# An antibody Fv against a winged helix-turn-helix regulator

An isoleucine sat in a loop of the target, a greasy side chain wedged in sequence between an aspartate and an arginine. It marked one side of the binding site on a winged helix-turn-helix transcriptional regulator from Sulfolobaceae, while a polar stretch of helix marked the other.

The target sequence: MSSNSFDELPCSAKLVYKILEFYGPMTFSQLRNQTKLPTSTLRQALRVLKENGMINAGICLEDIRSRIYSLTECIELAKDV

The starting antibody Fv: VH: QVQLVQSGAELKKPGSSVKVSCKASGYTFTKYHINWVKQAPGQGLEWIGRISPKDGEAHYNQDFKDKATLTVDKSTNTAYMELSSLRSEDTAVYYCARELALIFLDWGQGTLVTVSS VL: DIQMTQSPSTLSASVGDRVTITCKASENIYNELSWYQQKPGKAPKLLIYGASTLYTGVPSRFSGSGSGTDFTLTISSLQPDDFATYYCGQGFYLPPTFGQGTKVEVK

Predicted starting complex, target first:
């Protein structure tokens, strides 16, 4: 795994990632409140994170119809090898 | 089927402590927070705090940060709340709840803690 | 902290009645409002989240509306199983906070 994939994210995406890491799953309005990002900037940050496989709304989130954003949890093989 | 099963009622003396358990089943434990909520007799609901089972990180209501300590055991899918320095105003039913984005999806049956001399 | 104010505190109703409960937040919480039902000696049970979305397994006679600061829970035709205390709860700010409850009791 590249050691710099997080470090190459835009600053806004890094912020969103860290907010999700600290607070756990959040709605768009909760993220906007915590990050203080403008709506368009937050949407772009989420798009970047989704494109990099760093967030999703997994199957467990289907019992909640609102879009809730969470970090992708699945890869222990990504730790330092 | 999602279940949160709490430990039984406790009768405690002032100054002591109590540890309430909440065993989760029927879902992936690490994907949701566990929250704790106080309901004093005849009163409404008051949030105590929450814990992420993924990393053990807890967030507390300021009113409870010197009263409650939240922990989890991922190996048993169990969350714990410890209340210290018990006083009569700590007498209440305490609930655990499975939470996503501050929505309390499923609740344990409650644990009555009674503090009396 | 966000103060949640419910009205009325107590409501007497008969089976078949249309019941309306209101909840007001002290600040804008967008749609981050949930409704819970609690019967004596039982845990609260989620009815509605996101102001208006029914949780799985909740009867369609329950509905929610509102956004911003003013929210409403409606039971279109009250059933015997619906006599309970209802709480609104906001999930926009930490700490999450609840209304003081509305007891719906038999008339």
């Amino acid at each position: 795994m590249s050691s710099n994939s997080f470090d190459e994210l835009p600053c806004s995406a890094k912020l969103v990632y860290k907010i999700l890491e600290f607070y756990g799953p959040m709605t768009f309005s909760q993220l906007r409140n915590q990050t203080k990002l403008p709506t368009s900037t937050l949407r772009q940050a989420l798009r970047v994170l989704k494109e990099n496989g760093m967030i999703n709304a997994g199957i467990c989130l289907e019992d909640i119809r609102s879009r809730i954003y969470s970090l992708t949890e699945c890869i222990e093989l990504a730790k330092d090898v | 089927q999602v279940q949160l099963v709490q430990s039984g009622a406790e009768l405690k003396k002032p100054g002591s402590s109590v540890k309430v358990s909440c065993k989760a089943s029927g879902y992936t434990f690490t994907k949701y927070h566990i929250n704790w909520v106080k309901q004093a007799p005849g009163q409404g609901l008051e949030w105590i705090g929450r814990i992420s089972p993924k990393d053990g990180e807890a967030h507390y209501n300021q009113d409870f940060k010197d009263k409650a300590t939240l922990t989890v055991d991922k190996s048993t899918n169990t969350a714990y709340m410890e209340l210290s320095s018990l006083r009569s105003e700590d007498t209440a039913v305490y609930y655990c709840a499975r939470e996503l984005a501050l929505i309390f999806l499923d609740w344990g049956q409650g644990t009555l803690v009674t503090v009396s001399s | 902290d966000i103060q949640m104010t419910q009205s009325p505190s107590t409501l007497s109703a008969s089976v078949g009645d249309r019941v309306t409960i209101t909840c007001k937040a002290s600040e804008n919480i967008y749609n981050e409002l949930s409704w819970y039902q609690q019967k004596p000696g039982k845990a609260p049970k989620l009815l509605i989240y996101g102001a208006s979305t029914l949780y799985t397994g909740v009867p369609s006679r329950f509905s929610g509306s509102g956004s911003g600061t003013d929210f409403t829970l409606t039971i279109s035709s009250l059933q015997p199983d619906d006599f309970a205390t209802y709480y609104c709860g906001q999930g926009f700010y930490l700490p999450p906070t609840f209304g003081q409850g509305t007891k719906v009791e038999v008339k």

Nothing here was measured: the structures were modelled, and each substitution was judged by a computed score for the interface. Every round changed the parent sequence, meaning the best design up to that point. Antibody residues are labelled VH or VL and numbered sequentially along each chain, not by an antibody scheme.

## The VH loops around target residues 60 to 64

The first round, VH Ile103Glu, produced a large predicted loss. In the parent sequence, this CDR-H3 isoleucine only grazed the target's Ile64. The glutamate variant could not be placed reliably on the target, so its contacts were unknown. A charge may have been costly beside that hydrophobic side chain, especially with the target's acidic Asp63 next door.

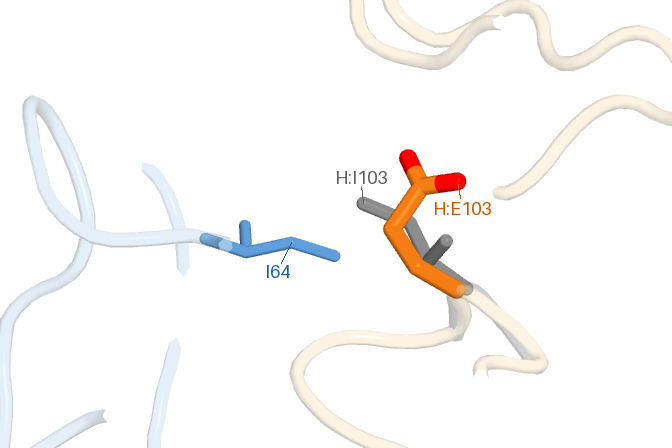
VH Ile103Glu beside the target's Ile64, with the old side chain in gray, the new one in orange and target residues in blue. In every panel, a dashed line is a polar contact in that particular model; the description keeps to bonds found in a majority of the models.

VH Arg98Phe came out behind in the prediction. The arginine, at the base of CDR-H3, had formed a salt bridge with the target's Asp63. Phenylalanine instead leaned against the target's Leu61, the pose shifted, and VL Glu32 lost its hydrogen bond to the target's Ser29. The new hydrophobic contact apparently could not replace a charge pair that helped position the antibody.

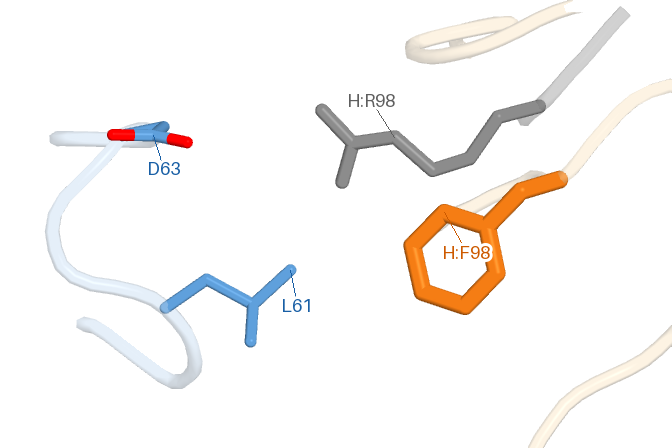
VH Arg98Phe with the target's Leu61 and Asp63.

In CDR-H1, VH Tyr32Trp was inferior by the score. Tyrosine had rested against the target's Cys60, whereas the tryptophan variant gave no trustworthy binding geometry. The broader ring, or the loss of the hydroxyl, may have fitted poorly along this loop.

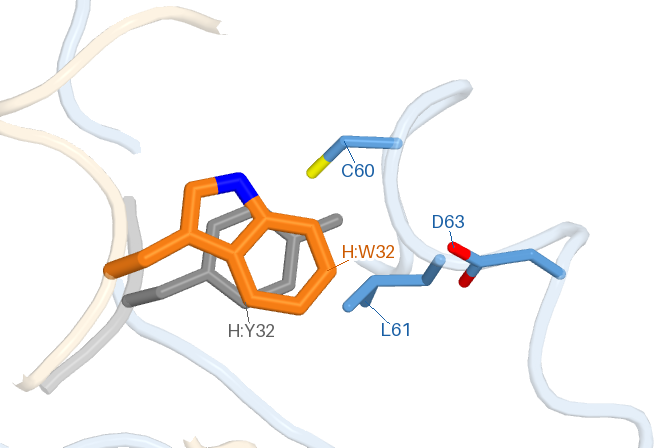
VH Tyr32Trp laid onto the parent's pose, with the target's Cys60, Leu61 and Asp63.

## CDR-L3, CDR-H3 and the neighbouring VL residues

VL Tyr93Phe left the prediction essentially unchanged, and tyrosine stayed. Both rings made only glancing contact with the target's Asn33, which suggested that the tyrosine hydroxyl contributed little.

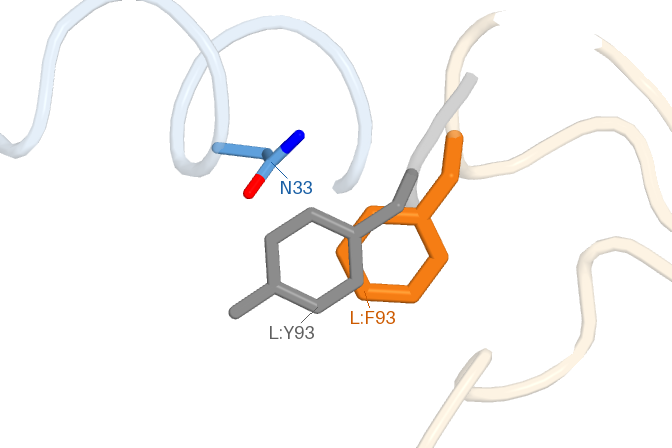
VL Tyr93Phe near the target's Asn33.

VH Leu100Gly was expected to reduce affinity sharply. This CDR-H3 leucine had nestled among the target's Pro25, Leu61 and Ile68, a hydrophobic patch assembled from separate loop segments. With glycine, the model found no dependable arrangement of the complex. Removing the side chain presumably left the patch unfilled and may also have loosened the antibody loop.

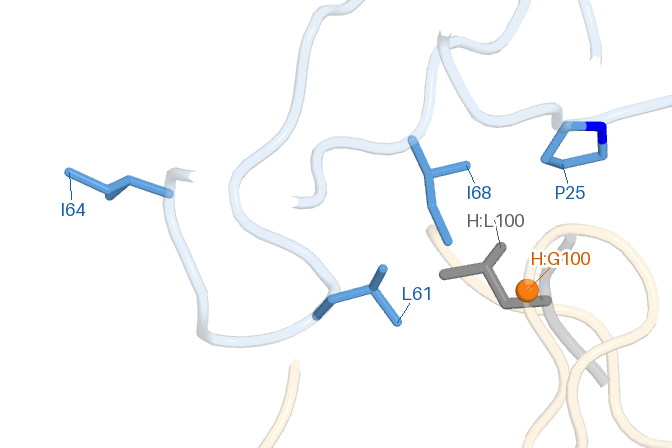
VH Leu100Gly with the target's Pro25, Leu61, Ile64 and Ile68.

With VL Phe92Asn, the score was about level, and the substitution was not carried forward. Phenylalanine in CDR-L3 had lain against the target's Ser29 and Asn33. Asparagine hydrogen-bonded to Ser29 and also made a backbone hydrogen bond with Asn33. This face of the helix seemed to accept polar bonding and aromatic packing about equally.

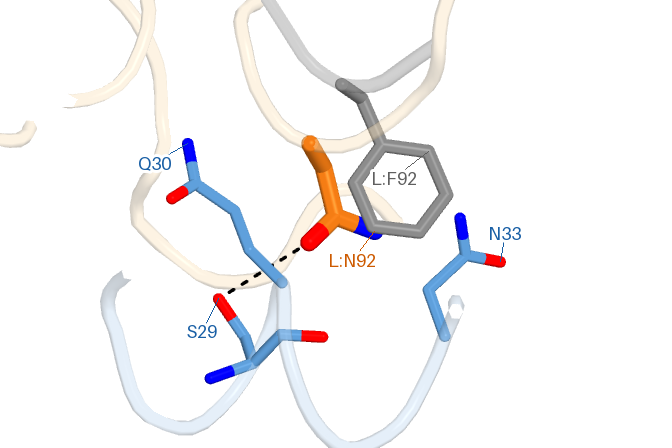
VL Phe92Asn with the target's Ser29, Gln30 and Asn33.

A large predicted loss followed VL Glu32Ile. The CDR-L1 glutamate had hydrogen-bonded to the target's Thr27 and Ser29 while also packing against Thr27. The isoleucine variant had no reliable pose. A carboxylate is well suited to the hydroxyls at the start of this helix, and a hydrocarbon side chain would have left them without that partner.

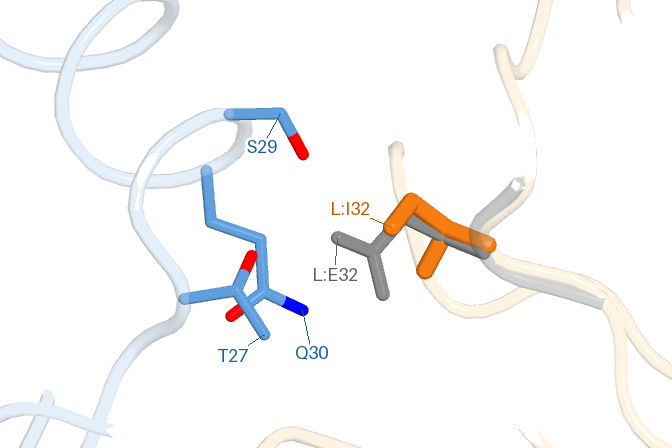
VL Glu32Ile laid onto the parent's pose, with the target's Thr27, Ser29 and Gln30.

Back in CDR-H3, VH Ala101Ser came out far behind in the prediction. Alanine had tucked against the target's Met26 and Ile68, with its backbone hydrogen-bonded to the target's Gln30. After the substitution, the placement of the antibody became uncertain. Serine adds only a hydroxyl, but burying one in a tight, nonpolar spot can be expensive, which may explain the size of the effect.

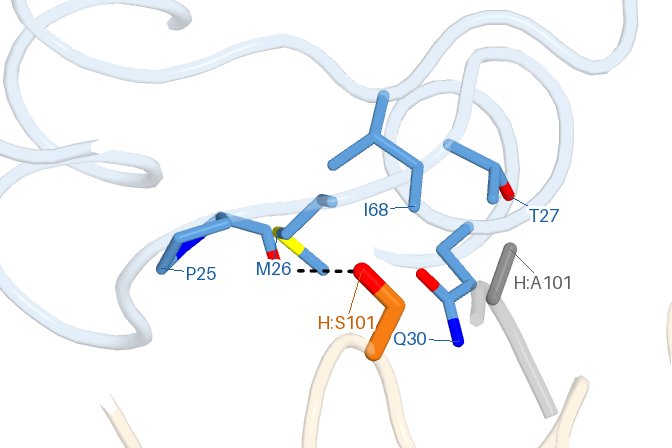
VH Ala101Ser with the target's Pro25, Met26, Thr27, Gln30 and Ile68.

VH Leu100Phe was also far inferior by the score. Leucine's fit against the target's Pro25, Leu61 and Ile68 gave way to a complex too uncertain to interpret. Taken with the glycine result, this suggested that the patch selected for size and shape: glycine offered nothing to fill it, and a rigid ring was probably too bulky.

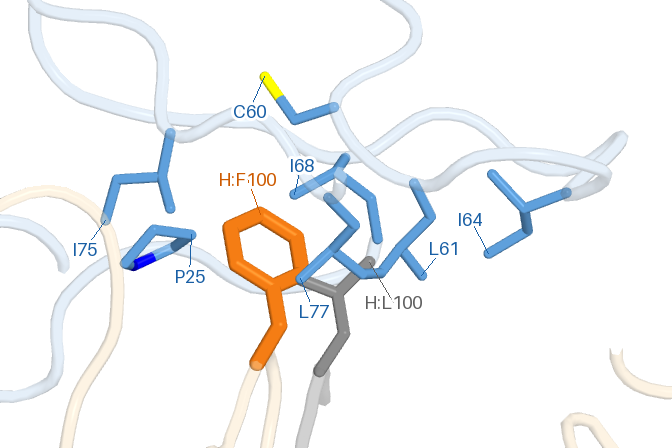
VH Leu100Phe with the target's Pro25, Cys60, Leu61, Ile64, Ile68, Ile75 and Leu77.

The framework substitution VL Tyr49Phe was expected to reduce affinity. Tyrosine had packed against the target's Ile64 and hydrogen-bonded to the backbone of its Arg65. Phenylalanine kept the packing but lacked the hydroxyl for that bond. Elsewhere, VH Leu100 lost touch with the target's Leu61, and VL Glu32 lost its bond to Ser29. Unlike the hydroxyl at VL 93, this one had a partner and seemed to steady the wider interface.

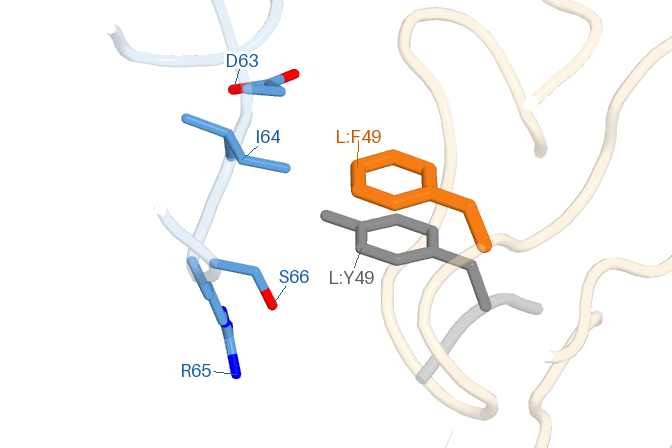
VL Tyr49Phe with the target's Asp63, Ile64, Arg65 and Ser66.

VH Leu102Tyr brought a steep predicted loss. The CDR-H3 leucine had merely brushed the target's Gln30, yet the tyrosine variant could not be docked with confidence. So slight a contact did not explain the result, though the larger ring may have disturbed the loop carrying VH Leu100 and Ala101.

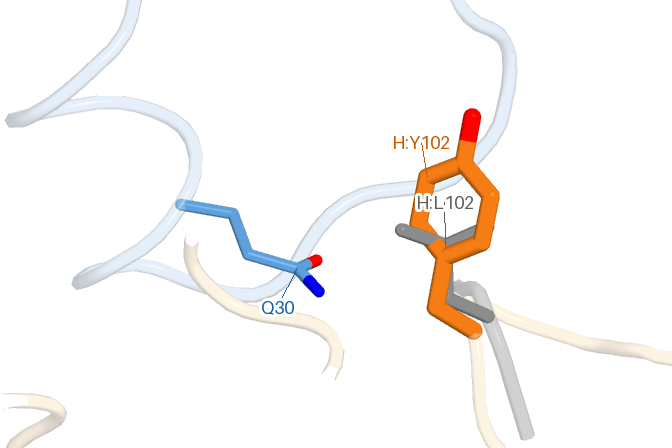
VH Leu102Tyr near the target's Gln30.

## The polar helix from Ser29 to Asn33

In the prediction, VL Glu32Val fell well behind the parent sequence. Valine could not reproduce glutamate's hydrogen bonds to the target's Thr27 and Ser29, and no convincing pose emerged. Isoleucine and valine had now fared alike despite their different sizes, pointing to a need for glutamate's polar tip or its reach.

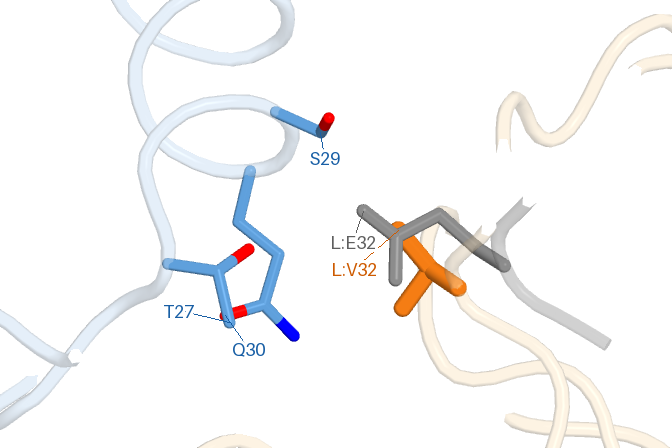
VL Glu32Val with the target's Thr27, Ser29 and Gln30.

VL Tyr30Asp came out ahead in the prediction and joined the parent sequence. The CDR-L1 tyrosine had hydrogen-bonded to the target's Arg32. Aspartate formed a salt bridge with that arginine and added a hydrogen bond to the target's Ser29, so matching the helix's charge and hydroxyl was the likely benefit.

Other contacts adjusted too. VL Glu32 gained packing against the target's Gln30, VL Tyr55 met its Asp63, and VL Phe92 gained a backbone hydrogen bond with its Asn33. VH Ala101, meanwhile, lost contact with the target's Ile68.

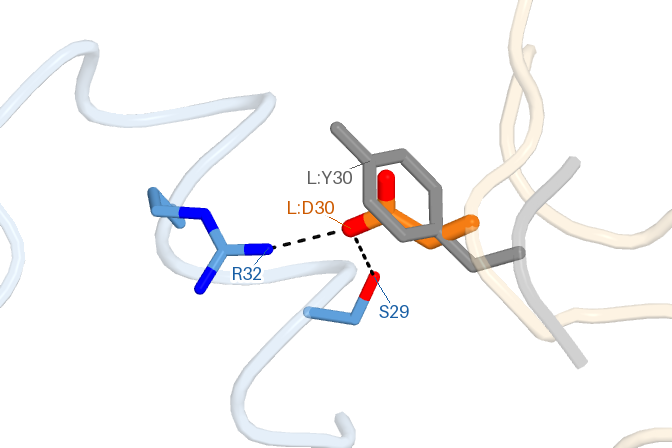
VL Tyr30Asp with the target's Ser29 and Arg32.

On that background, VL Tyr93Gln gave a predicted gain and was kept as well. Where tyrosine had only skimmed the target's Asn33, glutamine made a hydrogen bond to it. VL Phe92 gave up its backbone bond with that residue, while VH Leu100 picked up contact with the target's Ile64. Phenylalanine had made no difference at VL 93 earlier, so the advantage probably lay in a flexible amide able to pair with the asparagine.

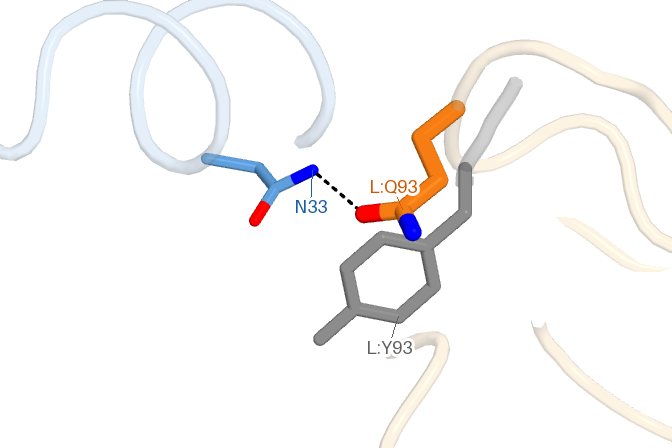
VL Tyr93Gln with the target's Asn33.

## CDR-H3 against Ile64

VH Ile103Val made no appreciable difference to the score, and the parent sequence was retained. By this stage the isoleucine was packed against the target's Ile64, and valine held the same contact. Set beside the glutamate result, this implied that nonpolar character mattered more here than one extra carbon.

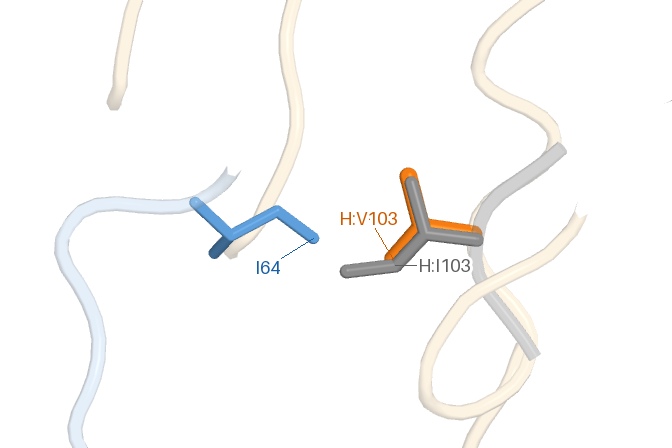
VH Ile103Val against the target's Ile64.

## What the target wants from a binder

The best design overall carried VL Tyr30Asp/Tyr93Gln. It was far superior to the starting Fv by the score, although its modelled interface was only moderately confident.

The final sequence: VH: QVQLVQSGAELKKPGSSVKVSCKASGYTFTKYHINWVKQAPGQGLEWIGRISPKDGEAHYNQDFKDKATLTVDKSTNTAYMELSSLRSEDTAVYYCARELALIFLDWGQGTLVTVSS VL: DIQMTQSPSTLSASVGDRVTITCKASENIDNELSWYQQKPGKAPKLLIYGASTLYTGVPSRFSGSGSGTDFTLTISSLQPDDFATYYCGQGFQLPPTFGQGTKVEVK

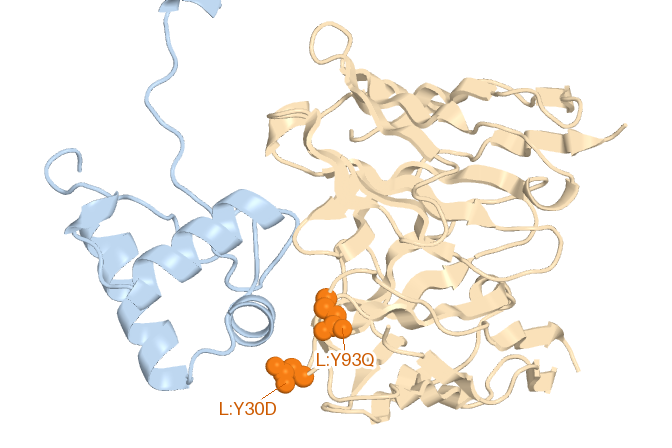
The whole final complex, with the target in pale blue, the antibody in pale orange and the side chains that differ from the start as orange spheres.

Against the target's loops, the predictions favored closely fitted hydrophobic side chains: leucine at VH 100 for Pro25, Leu61, Ile64 and Ile68, alanine at VH 101, and isoleucine or valine at VH 103 for Ile64. They also favored polar anchors around that patch, with arginine at VH 98 for Asp63 and tyrosine at VL 49 for the Arg65 backbone.

Along the target's helix, they favored acids and amides: glutamate at VL 32 by Thr27 and Ser29, aspartate at VL 30 for Ser29 and Arg32, and glutamine at VL 93 for Asn33. VL 92 accepted either phenylalanine or asparagine.

The predictions argued against larger rings at VH 32, 100 and 102, glycine at VH 100, a hydroxyl at VH 101 and a negative charge at VH 103. They likewise disfavored purely hydrophobic replacements at VH 98, VL 32 and VL 49, where a polar group already had a partner on the target.